Side-chain edits in a minibinder against a response regulator transcription factor

The target is a response regulator transcription factor from Gammaproteobacteria.

Target sequence: MIHILIADDHPLFREAIRNATQRQFNDAQIGETGSLEESLDYLDQHPDLDLVLLDLNMPGMDGLNGIVTLRNTHPDVAVVVLSAEENKNVVLQSMAYGAVGFITKSMPRENIIDAIKQVLDGQAFLPPDIIRQSETSGNRRPDHAIPSEVISSLTRRQLLVFERMAKGESNKQIGYELKIAETTVKAHVSAILRKLNVQNRMKAVLCAAAIDFDHYLHRSR

Starting binder sequence: SEEERQRVLKELEDIYKDFVKDLRNLADEVGLKKAEKLAKQFIKEGKKMVKEGEKADVRMQRRLIKAMMDLIVESTEAILAEEEAAEAAASN

Backbone model:
Amino acid sequence: MIHILIADDHPLFREAIRNATQRQFNDAQIGETGSLEESLDYLDQHPDLDLVLLDLNMPGMDGLNGIVTLRNTHPDVAVVVLSAEENKNVVLQSMAYGAVGFITKSMPRENIIDAIKQVLDGQAFLPPDIIRQSETSGNRRPDHAIPSEVISSLTRRQLLVFERMAKGESNKQIGYELKIAETTVKAHVSAILRKLNVQNRMKAVLCAAAIDFDHYLHRSR
Amino acid sequence: SEEERQRVLKELEDIYKDFVKDLRNLADEVGLKKAEKLAKQFIKEGKKMVKEGEKADVRMQRRLIKAMMDLIVESTEAILAEEEAAEAAASN
């Protein structure tokens, strides 16, 4: 089950995106907020959030600084920026601040849903004009092999958390299974993402497919 | 606002409470005297952050929450490093 936050103070746009997302993902959990403060509160209460659609123009945003605030406090959540207008500098700065996607509000809803799908699949979404300047093969994603040295740098606690992340468990479920607080899990998830040098939880999960956790946790029968 | 400040302070306090419980449990699991000593030192450090948060504005309180999250990781790493060192010494 995916969990998406729509952080936008424009009710008609939120409703349109909610309805389109629900049709595409029948069992999706969808939150709605209208300010940066509400969005941060929502993320604090929902550590299983996969994606936030973050409007740059809502109360409490200070231009792009709201992205930095959100990334610094919740680095495991994918941030997709919403903007009324496309501006190359804003797109590039948003990505530099850690956004993984950029969507204009004028896009057809079908294209917005496609962008959400791409980001949930671990891909970045950028406006076509930006993509043309830095062309890469669109269908090739290299395997995200993690050097064994990086995996070995994780503590045994972090390895246990990472293993369960890779199975799709929420921070709450991980905390229940490991008998530690959800906030402790969140702290370790943040440290894992930093050590793996990935931008978000979805990329970490994709990287985990090739990891033999039993080897690193010294498990034998 | 003062309401927001009190809410963020409560968040900091709740994180600290969970931190103390989890760190003590980890130190007990490791079972080393050095791990227990480290846990007490980190718990004291976290308490100072909560005390600072009682006097701080919301912006500083959020920085203290981030610092507490970092402390959770640092303390866990320090205790598990002592566990690894003790295991290596026993293997010689």

All structures and binding outcomes described here are computed predictions, and none comes from measurement.

1. The first candidate combines D18→S, D22→K, I72→V and L80→I, and is predicted to diminish binding sharply relative to its parent, the starting design. In the parent's helix 1, D18 rests against target A181, while D22 lies on target I180 and hydrogen bonds to T184 and the A181 backbone. In helix 3, I72 covers target T184 and A187, and L80 meets target T155 and R156. The candidate has no reliable placement. Lysine cannot accept hydrogen bonds as aspartate does, but any of the edits could contribute.

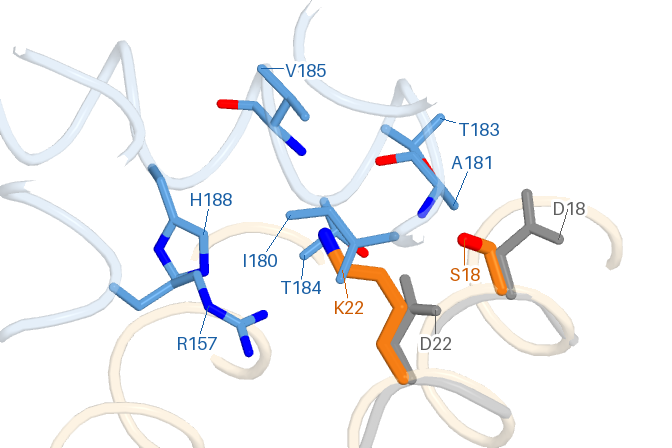
Binder edits D22→K and D18→S near target I180, A181 and T184, with old side chains gray, new ones orange and target residues blue. These views use one predicted model apiece and draw its polar contacts as dashes; the text goes by what most predictions agree on, which may be fewer bonds.

2. E29→W, in helix 1, is also predicted to diminish binding greatly. The parent's glutamate forms salt bridges with target R156 and R157, whereas the tryptophan candidate cannot be positioned with confidence. A bulky neutral ring is probably a poor substitute for a carboxylate beside these arginines.

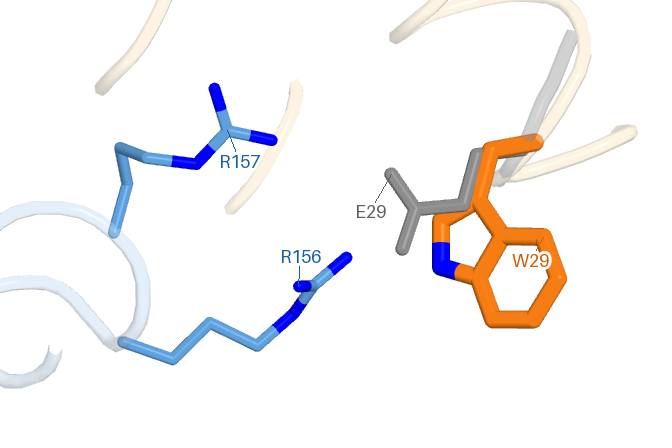
Binder edit E29→W beside target R156 and R157.

3. L80→F, in helix 3, is predicted to boost binding, and this candidate becomes the parent. Phenylalanine keeps leucine's contacts with target T155 and R156 and also reaches R157. Its broad, flat ring plausibly offers more surface to the long arginine side chains.

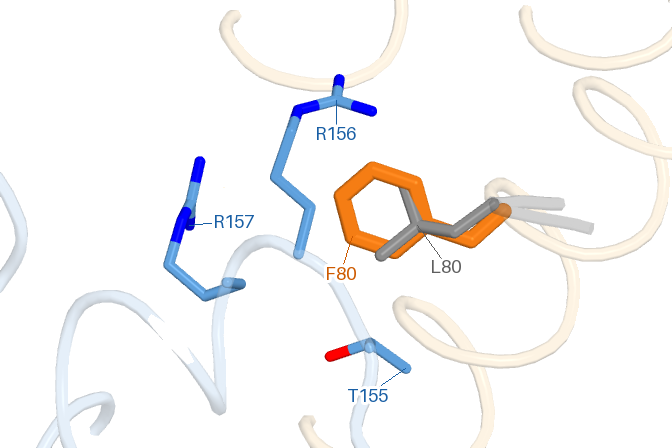
Binder edit L80→F with target T155, R156 and R157.

4. With M69→Y, predicted binding diminishes steeply. The parent's methionine, in helix 3, lies against target K186 and A187, and no dependable complex emerges with tyrosine. A flexible, slender chain may fit this spot in a way that a rigid ring cannot.

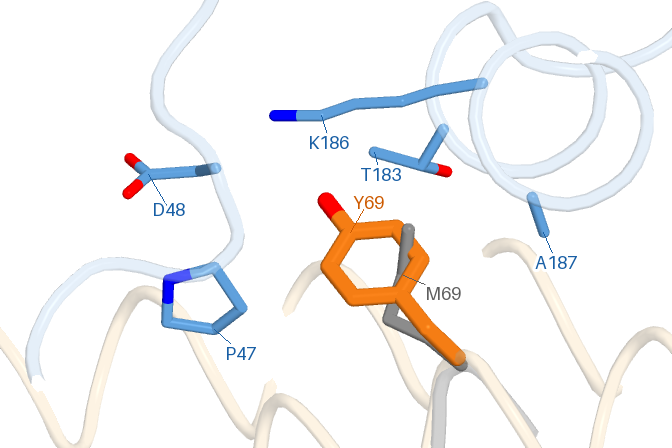
Binder edit M69→Y near target T183, K186 and A187.

5. Together, L26→P, E29→I, K66→A and M69→F are predicted to diminish binding severely. In the parent, L26 grazes target R157, E29 pairs with target R156 and R157, K66 touches target P47, and M69 sits on target K186 and A187. The candidate's placement is uncertain. Proline may disrupt helix 1, isoleucine removes a complementary charge, and position 69 again receives a ring, but these effects cannot be separated.

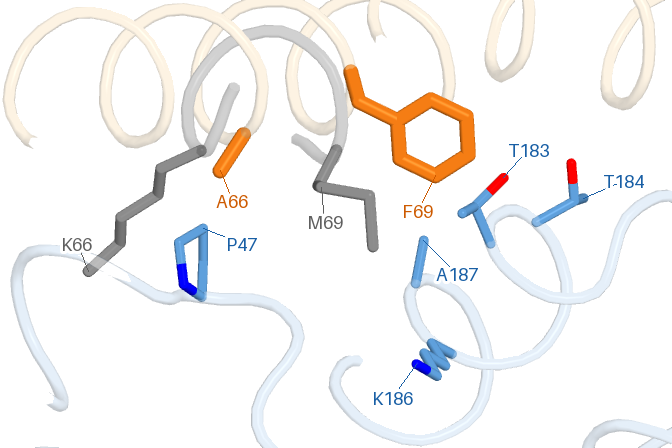
Binder edits M69→F and K66→A with target P47, K186 and A187.

6. The candidate carrying E11→V is predicted to diminish binding by a wide margin. Binder E11, in helix 1, sits near the similarly charged target D48, so removing its charge might seem helpful, yet valine leaves no well-defined complex. The contacts do not explain this, although a nonpolar, β-branched residue may suit neither the helix nor its polar surroundings.

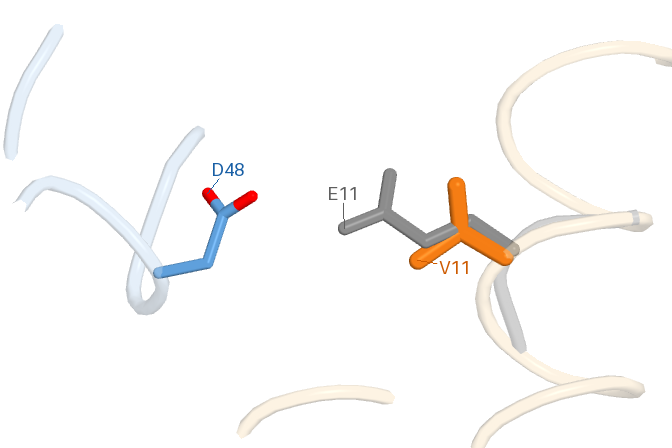
Binder edit E11→V beside target D48.

7. E45→K, E52→I, F80→E and E84→D leave predicted binding essentially unchanged, and the parent is retained. Binder positions 45 and 52 in helix 2, and 84 in helix 3, make no persistent target contact before or after. E80 still lies against target T155 and R156, and trades the ring's packing on R157 for hydrogen bonds to the backbone of R156 and R157. These may offset the lost packing, though the accompanying edits could also matter.

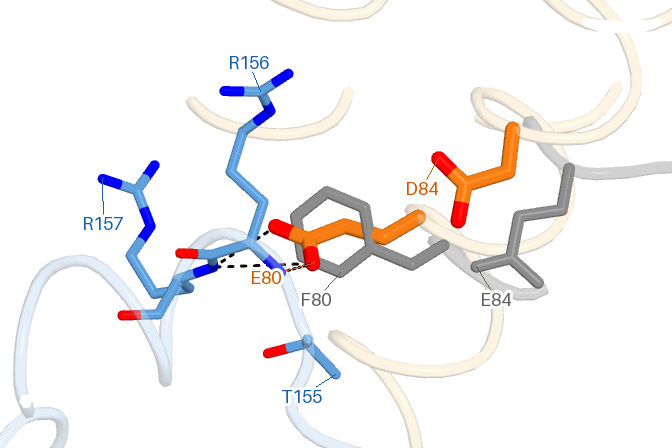
Binder edits F80→E and E84→D, shown with target T155, R156 and R157.

8. D22→N alone is predicted to diminish binding strongly. The parent's aspartate touches target I180 and hydrogen bonds to T184 and the A181 backbone, while the asparagine candidate finds no trustworthy position. The side chains are almost equal in size, which suggests that this site needs the carboxylate itself, for its charge or its ability to accept hydrogen bonds.

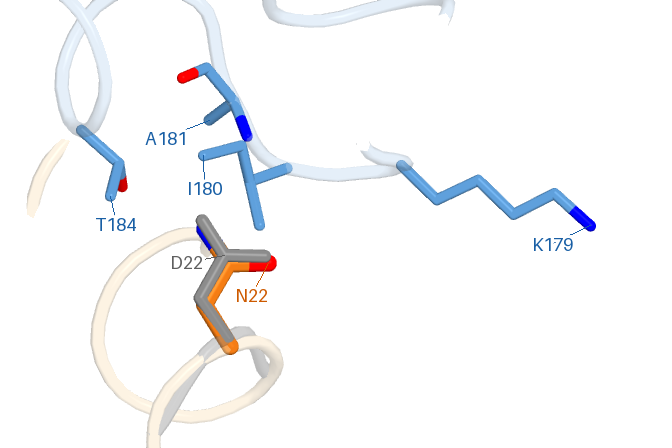
Binder edit D22→N with target I180, A181 and T184.

9. Predicted binding is again much diminished by V73→M. In helix 3, the parent's valine nestles against target A187 and A191, and the methionine version has no clear docking position. These alanines probably let the helices approach closely, leaving little room for a longer side chain.

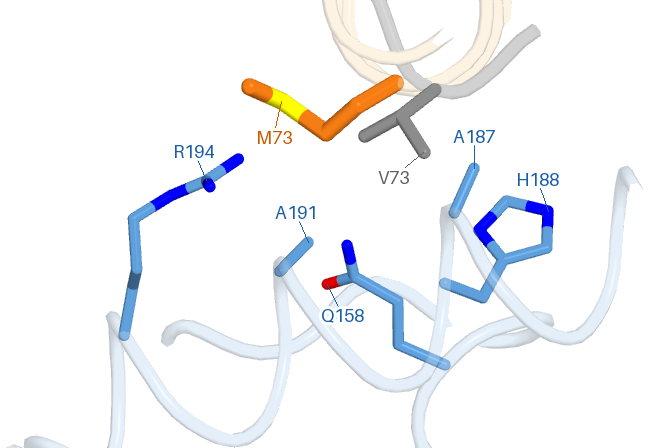
Binder edit V73→M facing target A187, H188 and A191.

10. E11→Q is predicted to boost binding and is carried forward with F80. Where glutamate sat near target D48, glutamine hydrogen bonds to target D44. Elsewhere in helix 1, R7 gains a salt bridge with target D41, and E4 comes against target E37 despite their like charges. Given the result with valine, the benefit seems to require removing the charge while keeping a polar, helix-friendly side chain.

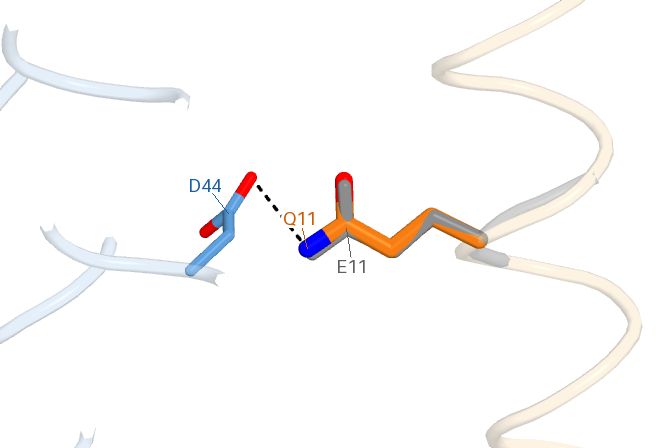
Binder edit E11→Q beside target D44.

11. Made singly on the new parent, F80→E is predicted to diminish binding substantially. The ring had covered target T155, R156 and R157. Glutamate hydrogen bonds to T155 and the R157 backbone, and lies against R157 in a salt bridge. Binder E29 also gains a salt bridge with target R157, but binder E83 loses its own with target R156, and binder E4 no longer rests on target E37. Attractive local contacts may thus be outweighed by losses elsewhere.

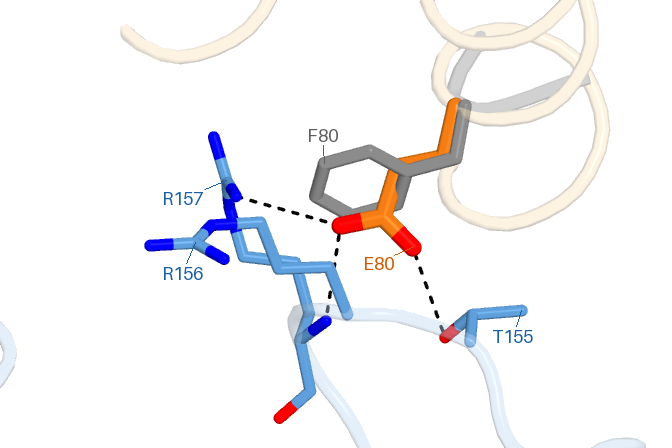
Binder edit F80→E with target T155, R156 and R157.

12. T76→H, in helix 3, is predicted to diminish binding considerably. Threonine rests against target H188, and histidine keeps that contact while adding a hydrogen bond to the same residue. The contacts therefore do not account for the outcome.

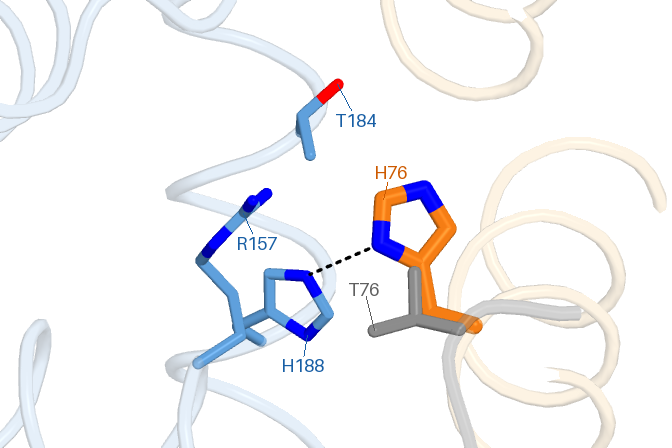
Binder edit T76→H near target R157, T184 and H188.

13. Reversing a charge with E4→R sharply diminishes predicted binding. The parent's E4, near the start of helix 1, touches target E37, so arginine might be expected to form a salt bridge. Instead, the candidate cannot be placed reliably, a result that simple charge matching does not explain.

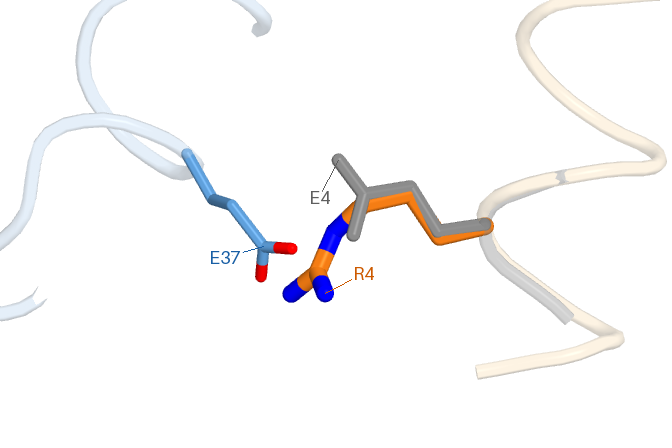
Binder edit E4→R beside target E37.

14. Q11→E, D70→K, T76→H and S91→D are jointly predicted to diminish binding greatly. Binder position 11 gives up its hydrogen bond to target D44 and returns to the acidic D48. H76 stays against target H188, K70 loses aspartate's faint contact with target R194, and position 91 remains unengaged. Binder R7 and E4 part from target D41 and E37, while binder R62 and K66 meet target Q45 and P47. Both the reversal of candidate 10 and the repeat of candidate 12 plausibly contribute.

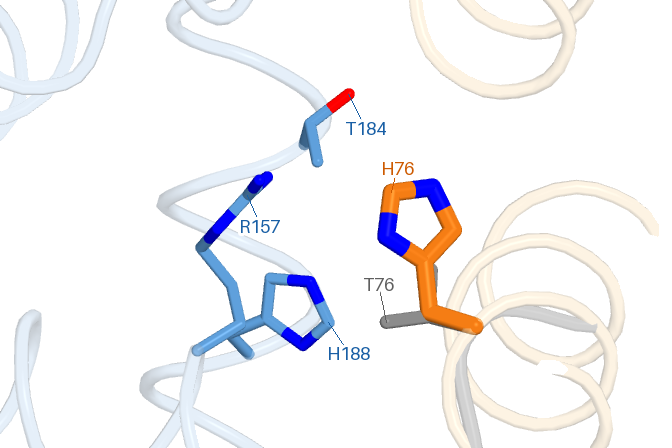
Binder edit T76→H, shown with target R157, T184 and H188.

15. K10→E, in helix 1, is predicted to diminish binding markedly. The parent's lysine has no lasting contact with the target, yet the candidate lacks a credible bound arrangement. Direct contacts offer no explanation, though extra negative charge may be unwelcome on a stretch facing target E37, D41 and D44.

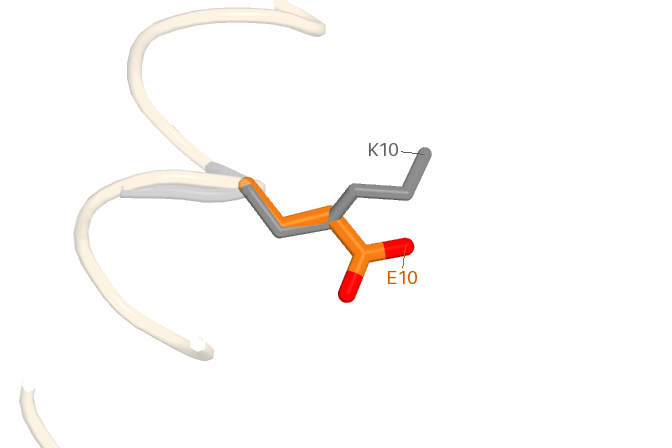
Binder edit K10→E, with no target residue near enough to draw.

16. A candidate bearing E4→N, E29→Y, R62→V and V73→I shows heavily diminished predicted binding. In the parent, E4 meets target E37, E29 only brushes target R156 and R157, R62 leans on target L40, and V73 fits against target A187 and A191. The new contacts cannot be assigned with confidence. Enlarging position 73 and putting a ring at 29 echo earlier losses, but no edit is isolated here.

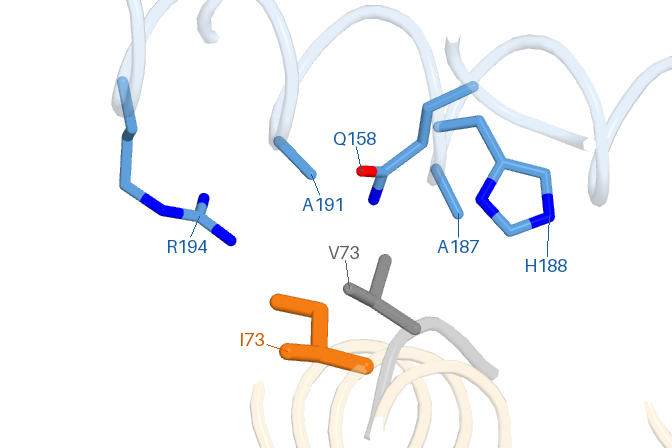
Binder edit V73→I facing target A187, H188 and A191.

17. The combination of R59→S, T76→H, F80→E and E84→D, all in helix 3, is predicted to boost binding and becomes the parent. H76 rests on target H188, as threonine did. Replacing the ring, E80 lies against target T155 and R157, hydrogen bonds to T155 and the backbone of R156 and R157, and forms a salt bridge with R157. Binder L26 and E29 also engage target R157, by packing and a salt bridge respectively. Meanwhile, binder Q11 loses its hydrogen bond to target D44, E83 loses its salt bridge with target R156, and E4 nears the like-charged target D41. Binder positions 59 and 84 have no stable target contact in either design. Since T76→H and F80→E each fare badly alone, their effects appear to depend on context. E84→D accompanies E80 in both candidates that tolerate it, but is never tested separately.

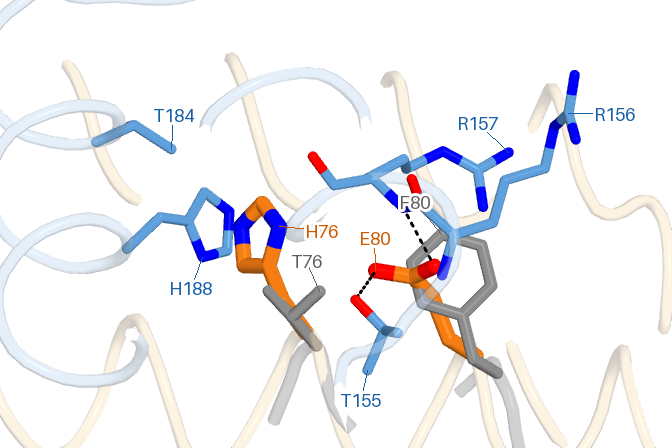
Binder edits F80→E and T76→H with target T155, R156, R157 and H188.

18. E29→V is predicted to diminish binding steeply. The parent's glutamate forms a salt bridge with target R157, which valine scarcely reaches. Loss of the charge is the likely cause, consistent with the candidates carrying tryptophan, isoleucine or tyrosine here.

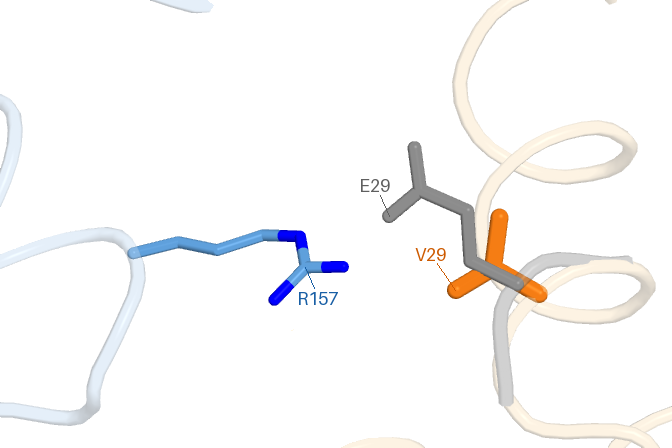
Binder edit E29→V beside target R157.

Candidate 17 is the best design overall, with a confidently modelled interface and predicted binding far above that of the start. It differs from the starting design by E11→Q, R59→S, T76→H, L80→E and E84→D.

Final binder sequence: SEEERQRVLKQLEDIYKDFVKDLRNLADEVGLKKAEKLAKQFIKEGKKMVKEGEKADVSMQRRLIKAMMDLIVESHEAIEAEEDAAEAAASN

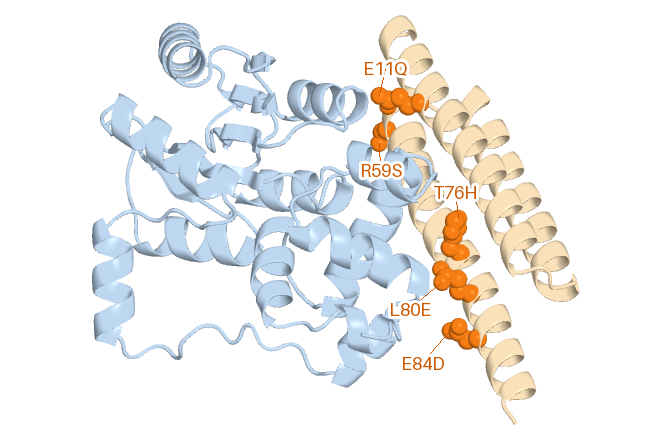
The whole final complex, with the target pale blue, the binder pale orange and side chains that differ from the start as orange spheres.

The predictions favor a binder whose helices 1 and 3 surround a compact nonpolar center with matched polar groups. At the center, binder M69, I72 and V73 gather around target A187, and the models disfavor a ring at 69 or a longer chain at 73. Binder position 22 is best left as aspartate, bonding to target T184 and the A181 backbone, since even asparagine is a poor substitute.

The target's basic residues call for acidic partners: binder E29 and E83 pair with target R157, and binder E77 with target K195. Of these only position 29 is edited, and nonpolar or aromatic replacements there are to be avoided. At binder position 80, phenylalanine is favored over leucine as a single edit. Glutamate at 80 and histidine at 76 are favored only in the combination that includes S59 and D84.

Toward the target's acidic E37, D41 and D44, the best model presents binder R7 and R62 for salt bridges and a neutral, polar glutamine at 11. The predictions argue against glutamate or valine at 11, glutamate at 10 and, despite the apparent charge match, arginine at 4.